The target was formate dehydrogenase from Gammaproteobacteria, in a sequence that may cover only one domain of the enzyme. The site was a mostly helical surface, with hydrophobic and aromatic side chains set among polar ones, and the binder was a nanobody (VHH).

Target sequence: MRTAEQQLIHMVNQISENNQHGGFDKAAEITSVHLQKFWARSMKKDIVAYLASDGTELSEISKAAVKQL

Starting nanobody: QVQLVESGGGMVQPGGSLRLSCAASGFIFSYYAMAWVRRAPGKGPEWVSTIDADGETTYYADSVKGRFTISRDNAKNTLYLQMNSLKPEDTALYYCARFLGFLPGPGGVLFDYWGQGTQVTVSS

Computed backbone of the complex, before any changes:
Amino acid sequence: MRTAEQQLIHMVNQISENNQHGGFDKAAEITSVHLQKFWARSMKKDIVAYLASDGTELSEISKAAVKQL
Amino acid sequence: QVQLVESGGGMVQPGGSLRLSCAASGFIFSYYAMAWVRRAPGKGPEWVSTIDADGETTYYADSVKGRFTISRDNAKNTLYLQMNSLKPEDTALYYCARFLGFLPGPGGVLFDYWGQGTQVTVSS
């Protein structure tokens, strides 16, 4: 069972993986736009906090996307 | 164990209205943007509308803008589509989908789960 934090990590990694064909920078941009448009404010706050404290389970594309929030 | 169950379809005359519902279970509904996608006879899937996770921002295909309204009730784990001013070209099987984003390329929509659909038929 995933915790709430683990669920957010899983979701952003899934989005970034599905967009990786366009290359790193484009995948990170598309992923960040998705989070901005479709995630609740609290989810964005929580994933940003996770990156700032640990971040190790985020893929490199996902880290780049979260930094653009 | 993700389940999405659509209901509320039926037969209506042009100009009529229907309200579709989608009951969601097996996941944290309030974490996901949700979409309606439709499949008309002999055609591929067409994205209709998307609503963000908290229900504050909505998006519509041009063909339905001004006539359809997407909404959600996160306390009831339910997605809705209010369809007004229905036209024969709205005839389709309507699916509730758990939206994961747009893919590169024309019409690319990423979703991982969808229901069995509810039929909407608009004819005189």

Every structure and binding outcome here was predicted by computation, and nothing was measured in an assay. Numbering is sequential along each chain, with no antibody scheme applied.

At the start, the binder's CDR1 lay over target Gln7, Leu8, Met11 and Met43, while CDR3 reached Gln14, Asn18 and His34. All three CDRs converged on target Phe38. Each trial made replacements in the parent sequence, meaning the best design up to that point, and was compared with it.

## Trial 1: p.Tyr31Phe and p.Leu100Tyr

Binder Tyr31 rested against target Gln7, Leu8, Met11 and Met43. In CDR3, Leu100 contacted target Gln14 and hydrogen-bonded through its backbone to His34. With both replaced, the design ranked worse, and the parent sequence stayed.

The model could not place this variant reliably, so there were no new contacts to read. A rigid tyrosine ring may have been too bulky beside target Gln14, but its effect could not be separated from the loss of the hydroxyl at binder position 31.

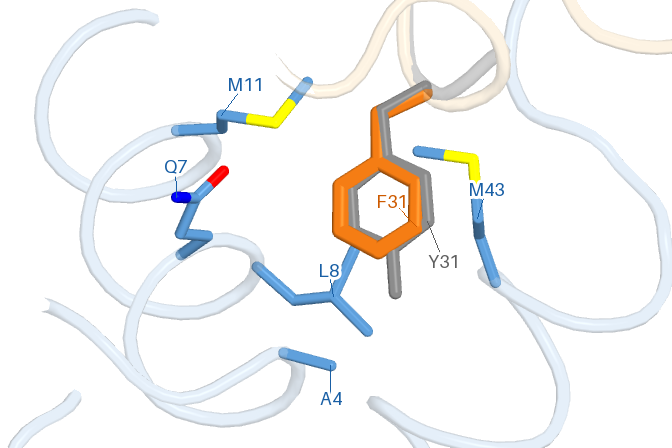
The p.Tyr31Phe replacement, with the old side chain gray, the new one orange, and target Ala4, Gln7, Leu8, Met11 and Met43 blue. These views use one predicted model apiece and draw its polar contacts as dashes; the text goes by what most predictions agree on, which may be fewer bonds.

## Trial 2: p.Asp54Glu and p.Leu110Ile

Asp54 in CDR2 lay against target Ala40, and Leu110 in CDR3 against target Asn18. This conservative pair made the nanobody more likely to bind, by the model, and both replacements entered the parent sequence.

Glu54 kept the Ala40 contact and added a hydrogen bond to the backbone of target Arg41, while Ile110 still met Asn18. Glutamate's extra methylene plausibly gave the carboxylate the reach it needed, although the branching of isoleucine could also have contributed.

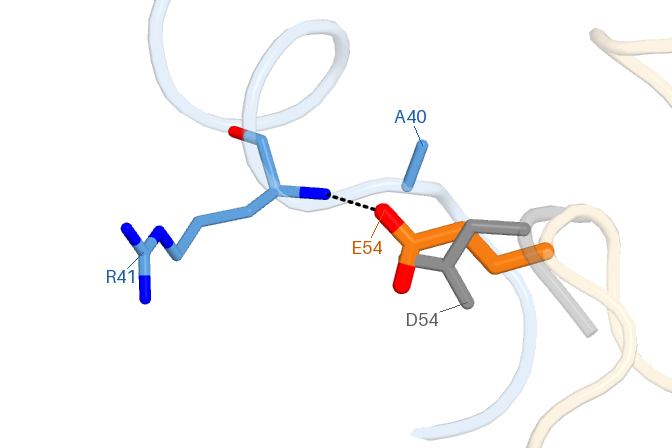
The p.Asp54Glu replacement beside target Ala40 and Arg41.

## Trial 3: p.Ser30Gly, p.Ile110Val and p.Asp112Ala

Ser30 in CDR1 only grazed target Met43. In CDR3, Ile110 contacted target Asn18, and Asp112 formed a hydrogen bond to target Gln14. The variant ranked far worse and was dropped.

No dependable complex emerged. Alanine cannot make aspartate's side-chain hydrogen bond, valine offers less surface than isoleucine, and glycine can loosen a loop, so any of the three might have hurt.

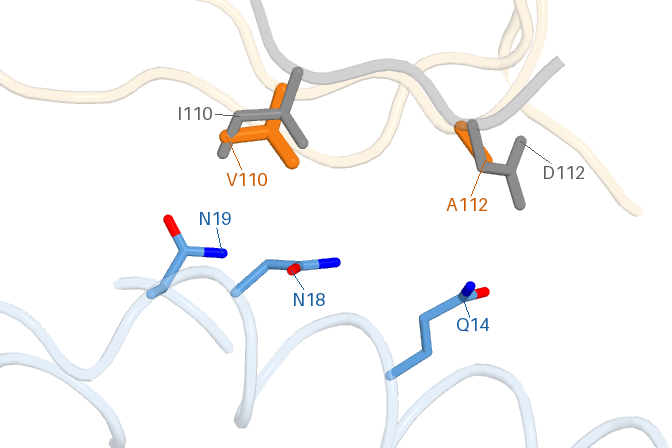
The p.Ile110Val and p.Asp112Ala replacements with target Gln14, Asn18 and Asn19.

## Trial 4: p.Tyr31Phe, p.Leu103Lys and p.Val109Ile

Binder Tyr31 still covered target Gln7, Leu8, Met11 and Met43, whereas Leu103 and Val109 in CDR3 had no consistent contact with the target. The combination ranked better and became the parent sequence.

Phe31 held the same patch and also reached target Ala4, while Lys103 and Ile109 stayed out of steady contact. A ring without a hydroxyl probably suited this largely nonpolar surface, though the CDR3 replacements may have helped indirectly. The result also made p.Leu100Tyr the likelier culprit in trial 1.

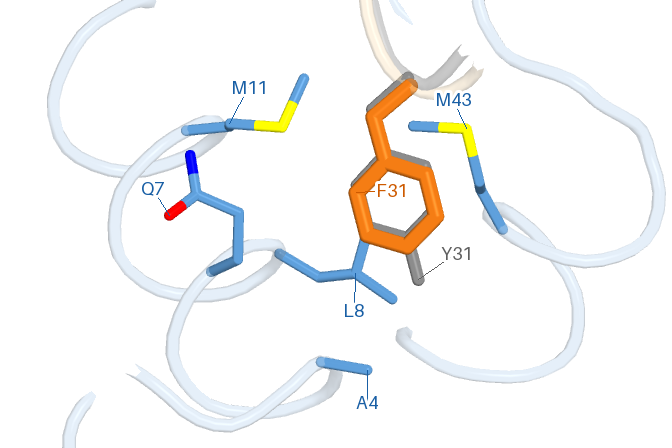
The p.Tyr31Phe replacement among target Ala4, Gln7, Leu8, Met11 and Met43.

## Trial 5: p.Phe31Tyr and p.Ile110Pro

Binder Phe31, on the patch around target Leu8 and Met11, reverted to tyrosine, and Ile110, against target Asn18, became proline. By the model, this design was far less likely to bind, so neither replacement was kept.

Its position on the target was uncertain. Earlier designs had accommodated Tyr31, which pointed suspicion at proline: it restricts the backbone and removes an amide hydrogen, and may have distorted CDR3.

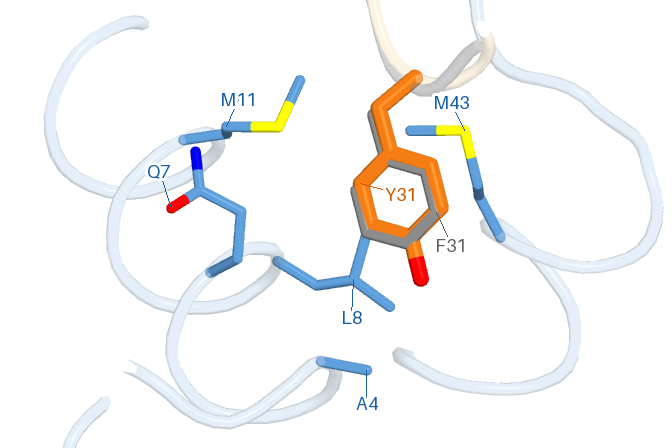
The p.Phe31Tyr replacement with target Ala4, Gln7, Leu8, Met11 and Met43.

## Trial 6: p.Tyr32Val

Tyr32 in CDR1 hydrogen-bonded to target Gln7 and leaned on Met11. Replacing it with valine was enough to make the design rank far worse, and tyrosine stayed.

The model gave no trustworthy arrangement, but the loss could be assigned to this one position. Valine is short and has no polar group, so it presumably could neither bond to Gln7 nor cover Met11 as the ring had.

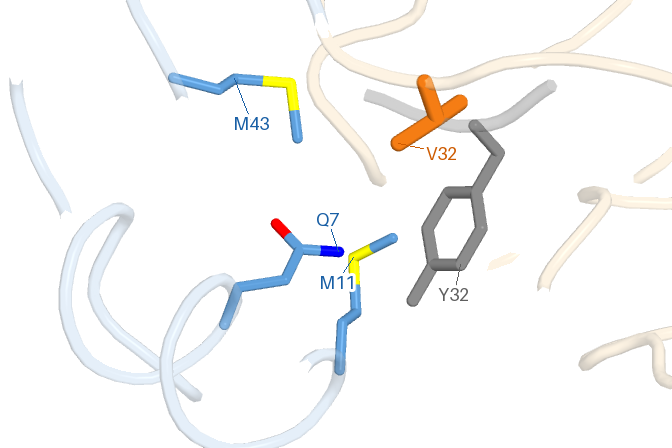
The p.Tyr32Val replacement near target Gln7, Met11 and Met43.

## Trial 7: p.Phe31Tyr and p.Tyr32Ser

These neighboring CDR1 rings both touched target Gln7 and Met11, with Tyr32 supplying the hydrogen bond. The double replacement ranked far worse and was discarded.

New contacts could not be assigned with confidence. Serine retained a hydroxyl, but probably held it too close to the backbone to stand in for tyrosine. Given trial 6, losing Tyr32 may have been sufficient, whatever the reversion at position 31 added.

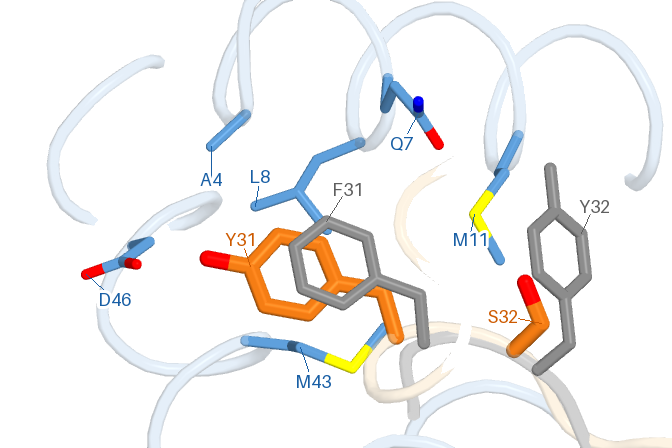
The p.Phe31Tyr and p.Tyr32Ser replacements with target residues including Gln7, Leu8, Met11, Met43 and Asp46.

## Trial 8: p.Phe99Asn and p.Asp112Gln

In CDR3, Phe99 sat against the rings of target His34 and Phe38, and Asp112 bonded to target Gln14. Amides at both positions left the nanobody far less likely to bind, by the model, and the parent sequence was unchanged.

The prediction did not settle on a binding mode. Small, polar asparagine seemed a poor substitute for a ring in an aromatic cluster, but the lost charge and added length at position 112 could also have mattered.

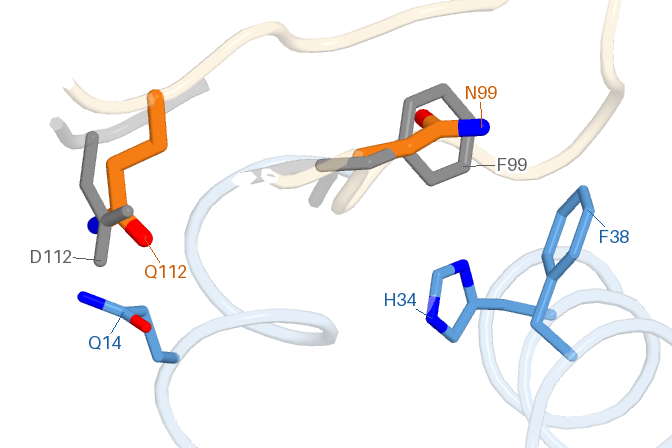
The p.Phe99Asn and p.Asp112Gln replacements beside target Gln14, His34 and Phe38.

## Trial 9: p.Phe31Met, p.Tyr32Ile and p.Ala33Leu

Three consecutive CDR1 residues changed: Phe31 and Tyr32, which shared the surface around target Gln7 and Met11, and Ala33, which touched target Phe38. The result ranked far worse and was set aside.

Without a reliable structure, the cause stayed open. Hydrophobicity alone apparently could not replace the flat rings and the tyrosine hydrogen bond, and leucine may have crowded Phe38 where alanine had fitted.

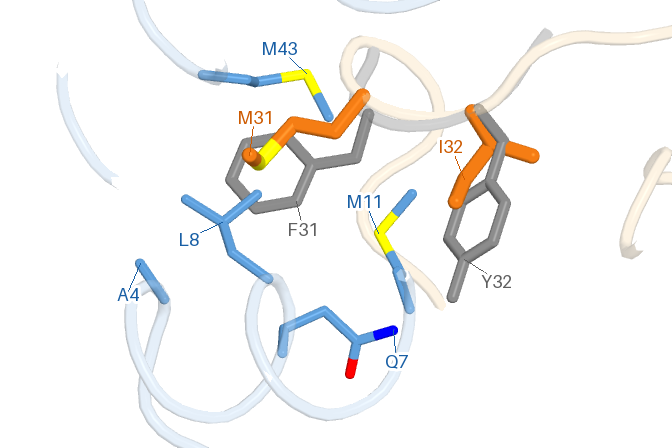
The p.Phe31Met and p.Tyr32Ile replacements, overlaid on the earlier design's pose, with target Ala4, Gln7, Leu8, Met11 and Met43.

## Trial 10: p.Phe111Ala

Phe111 lay in CDR3 between two contacting residues but had no lasting contact with the target itself. With alanine there, the design ranked better, and the replacement joined the parent sequence.

Ala111 made no steady contact either, and binder Phe31 lost its contact with target Ala4, so the contacts did not explain the gain. Removing a bulky ring may have let CDR3 settle more comfortably.

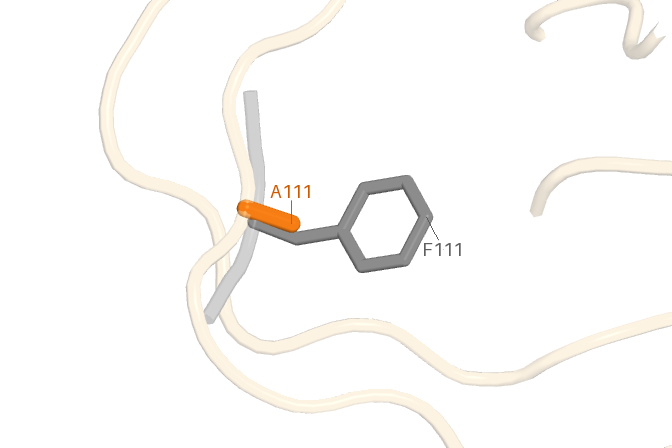
The p.Phe111Ala replacement, with no target residue near enough to be drawn.

## Trial 11: p.Phe31Met, p.Glu54Met and p.Phe102Met

Methionine went into each CDR. Binder Phe31 had covered target Gln7, Leu8, Met11 and Met43, Glu54 had touched target Ala40, and Phe102 had only brushed target Asn19 and Phe38. The model rated the variant far less likely to bind, and it went no further.

It could not be positioned with any certainty. Trading two rigid rings and a carboxylate for flexible nonpolar chains may have cost both shape and polar complementarity, in unknown shares.

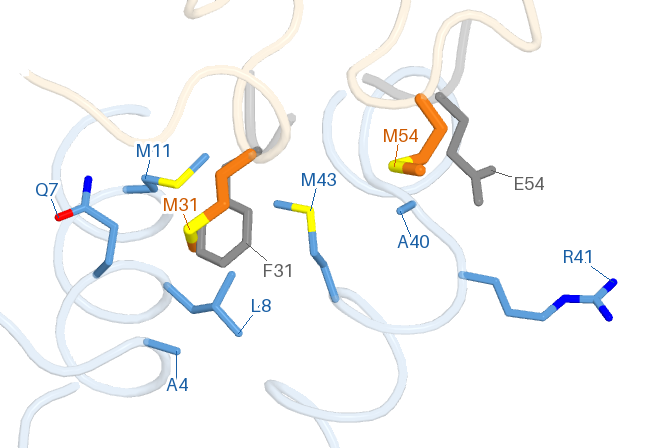
The p.Phe31Met and p.Glu54Met replacements with target residues including Leu8, Met11, Ala40, Arg41 and Met43.

## Trial 12: p.Asp52Arg and p.Gly101Lys

Asp52 in CDR2 flanked target Phe38, and Gly101 in CDR3 made glancing contact with target His34. Long, positively charged side chains at these positions ranked far worse and were not retained.

The modelled complex was too uncertain to interpret. Either residue may have lacked room, and the added positive charge could have been unfavorable near target Lys37.

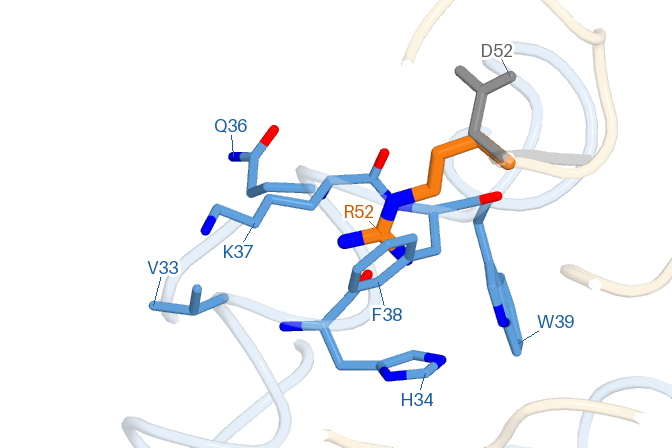
The p.Asp52Arg replacement, overlaid on the earlier design's pose, with target residues including His34, Lys37, Phe38 and Trp39.

## Trial 13: p.Tyr32Thr, p.Thr50Leu and p.Phe99His

Binder Tyr32 engaged target Gln7 and Met11. Thr50 in CDR2 and Phe99 in CDR3 both bordered target Phe38, with Phe99 also meeting target His34. This set ranked far worse, leaving the parent sequence in place.

No convincing placement was found. Losing Tyr32 had already been costly on its own, so the trial said little about whether leucine or the more polar histidine could be tolerated around Phe38.

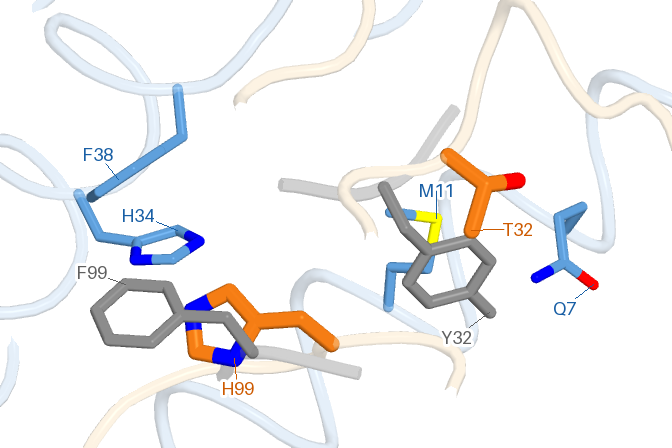
The p.Phe99His and p.Tyr32Thr replacements with target Gln7, Met11, His34 and Phe38.

## Trial 14: p.Phe99Ile, p.Leu100Val and p.Gly101Leu

This CDR3 stretch ran past target His34, meeting it through the Phe99 ring, the Leu100 backbone and, faintly, Gly101. It also touched target Phe38 and Gln14. Once rewritten, the nanobody was far less likely to bind, by the model, and the variant was rejected.

Its contacts remained unresolved. Two beta-branched residues and the loss of glycine may have reshaped the backbone that bonded to His34, on top of removing an aromatic contact.

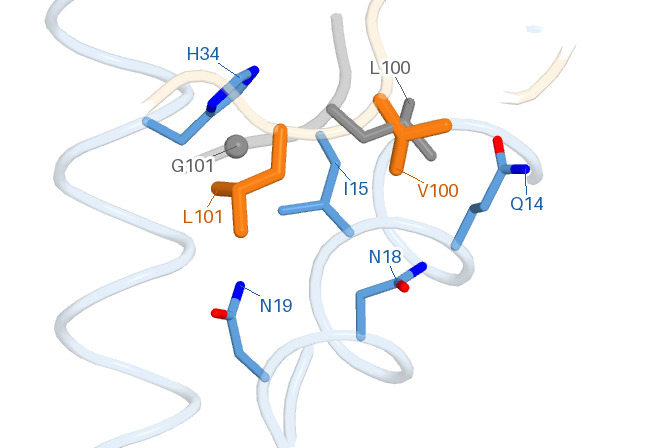
The p.Leu100Val and p.Gly101Leu replacements near target Gln14, Ile15, Asn18, Asn19 and His34.

## Trial 15: p.Phe31Leu

Binder Phe31, spanning target Gln7, Leu8, Met11 and Met43, was changed on its own. Leucine ranked far worse, so phenylalanine remained.

Leu31 still touched Gln7 and Met43 but no longer reached Leu8 or Met11. Elsewhere, binder Leu100 picked up target Ile15, evidently without making up the difference. The patch seemed to need the breadth of an aromatic ring.

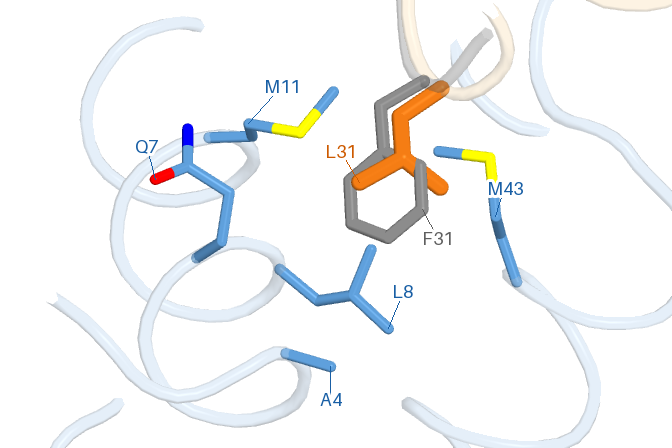
The p.Phe31Leu replacement among target Ala4, Gln7, Leu8, Met11 and Met43.

## Trial 16: p.Asp112Asn

Binder Asp112, hydrogen-bonded to target Gln14, became its neutral counterpart of nearly the same size. By the model, the design was far less likely to bind, and aspartate was kept.

Asn112 preserved the hydrogen bond, but binder Leu100 lost its contact with Gln14. That bond alone therefore did not account for aspartate's value. The carboxylate may have helped hold CDR3 in shape, which would also fit the variants carrying alanine or glutamine there.

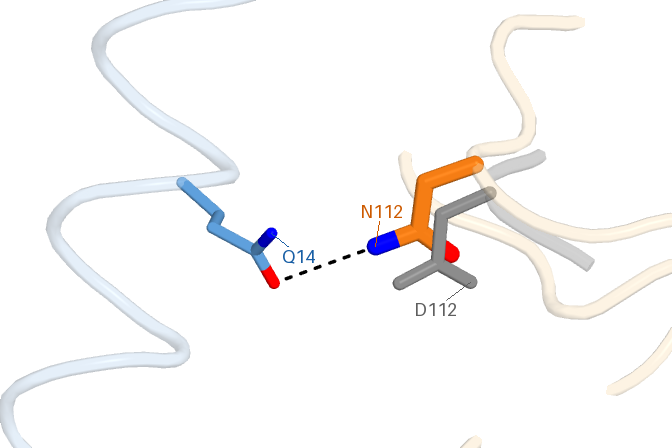
The p.Asp112Asn replacement beside target Gln14.

## The final design and what the target favored

The best design came from trial 10 and ranked far better than the start, with moderate confidence in its predicted interface. It carried p.Tyr31Phe, p.Asp54Glu, p.Leu103Lys, p.Val109Ile, p.Leu110Ile and p.Phe111Ala.

Final nanobody: QVQLVESGGGMVQPGGSLRLSCAASGFIFSFYAMAWVRRAPGKGPEWVSTIDAEGETTYYADSVKGRFTISRDNAKNTLYLQMNSLKPEDTALYYCARFLGFKPGPGGIIADYWGQGTQVTVSS

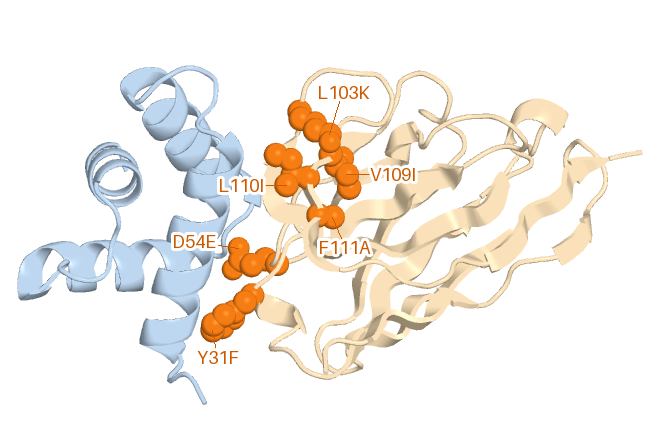
The whole final complex, with the target pale blue, the binder pale orange, and side chains that differ from the start as orange spheres.

The predictions most clearly favored three binder residues, each tested by a single replacement. Phe31 laid a broad nonpolar ring across target Leu8, Met11 and Met43. Tyr32 combined a ring against target Met11 with a hydrogen bond to Gln7. Asp112 placed a carboxylate by target Gln14, where even the matching amide fell well short.

The remaining interface evidence came from contacts and combined replacements, so it was less certain. The favored designs surrounded target Phe38 with compact Ala33, Thr50 and Asp52 and aromatic Tyr59 and Phe99. They also kept hydrogen bonds from the backbones of binder Ala53 and Leu100 to target Phe38 and His34, respectively. At the edges, they had branched, nonpolar Ile110 against target Asn18 and acidic Glu54 against target Ala40, although the bond to target Arg41 did not persist in the final model.

The predictions argued against removing either CDR1 ring at positions 31 and 32 or neutralizing Asp112. More tentatively, they disfavored extra bulk or positive charge around target His34 and Phe38, losing Phe99, and proline at binder position 110. They favored keeping the aromatic contacts and hydrogen bonds intact while leaving room to adjust CDR3 residues outside the interface, as with the small alanine at position 111.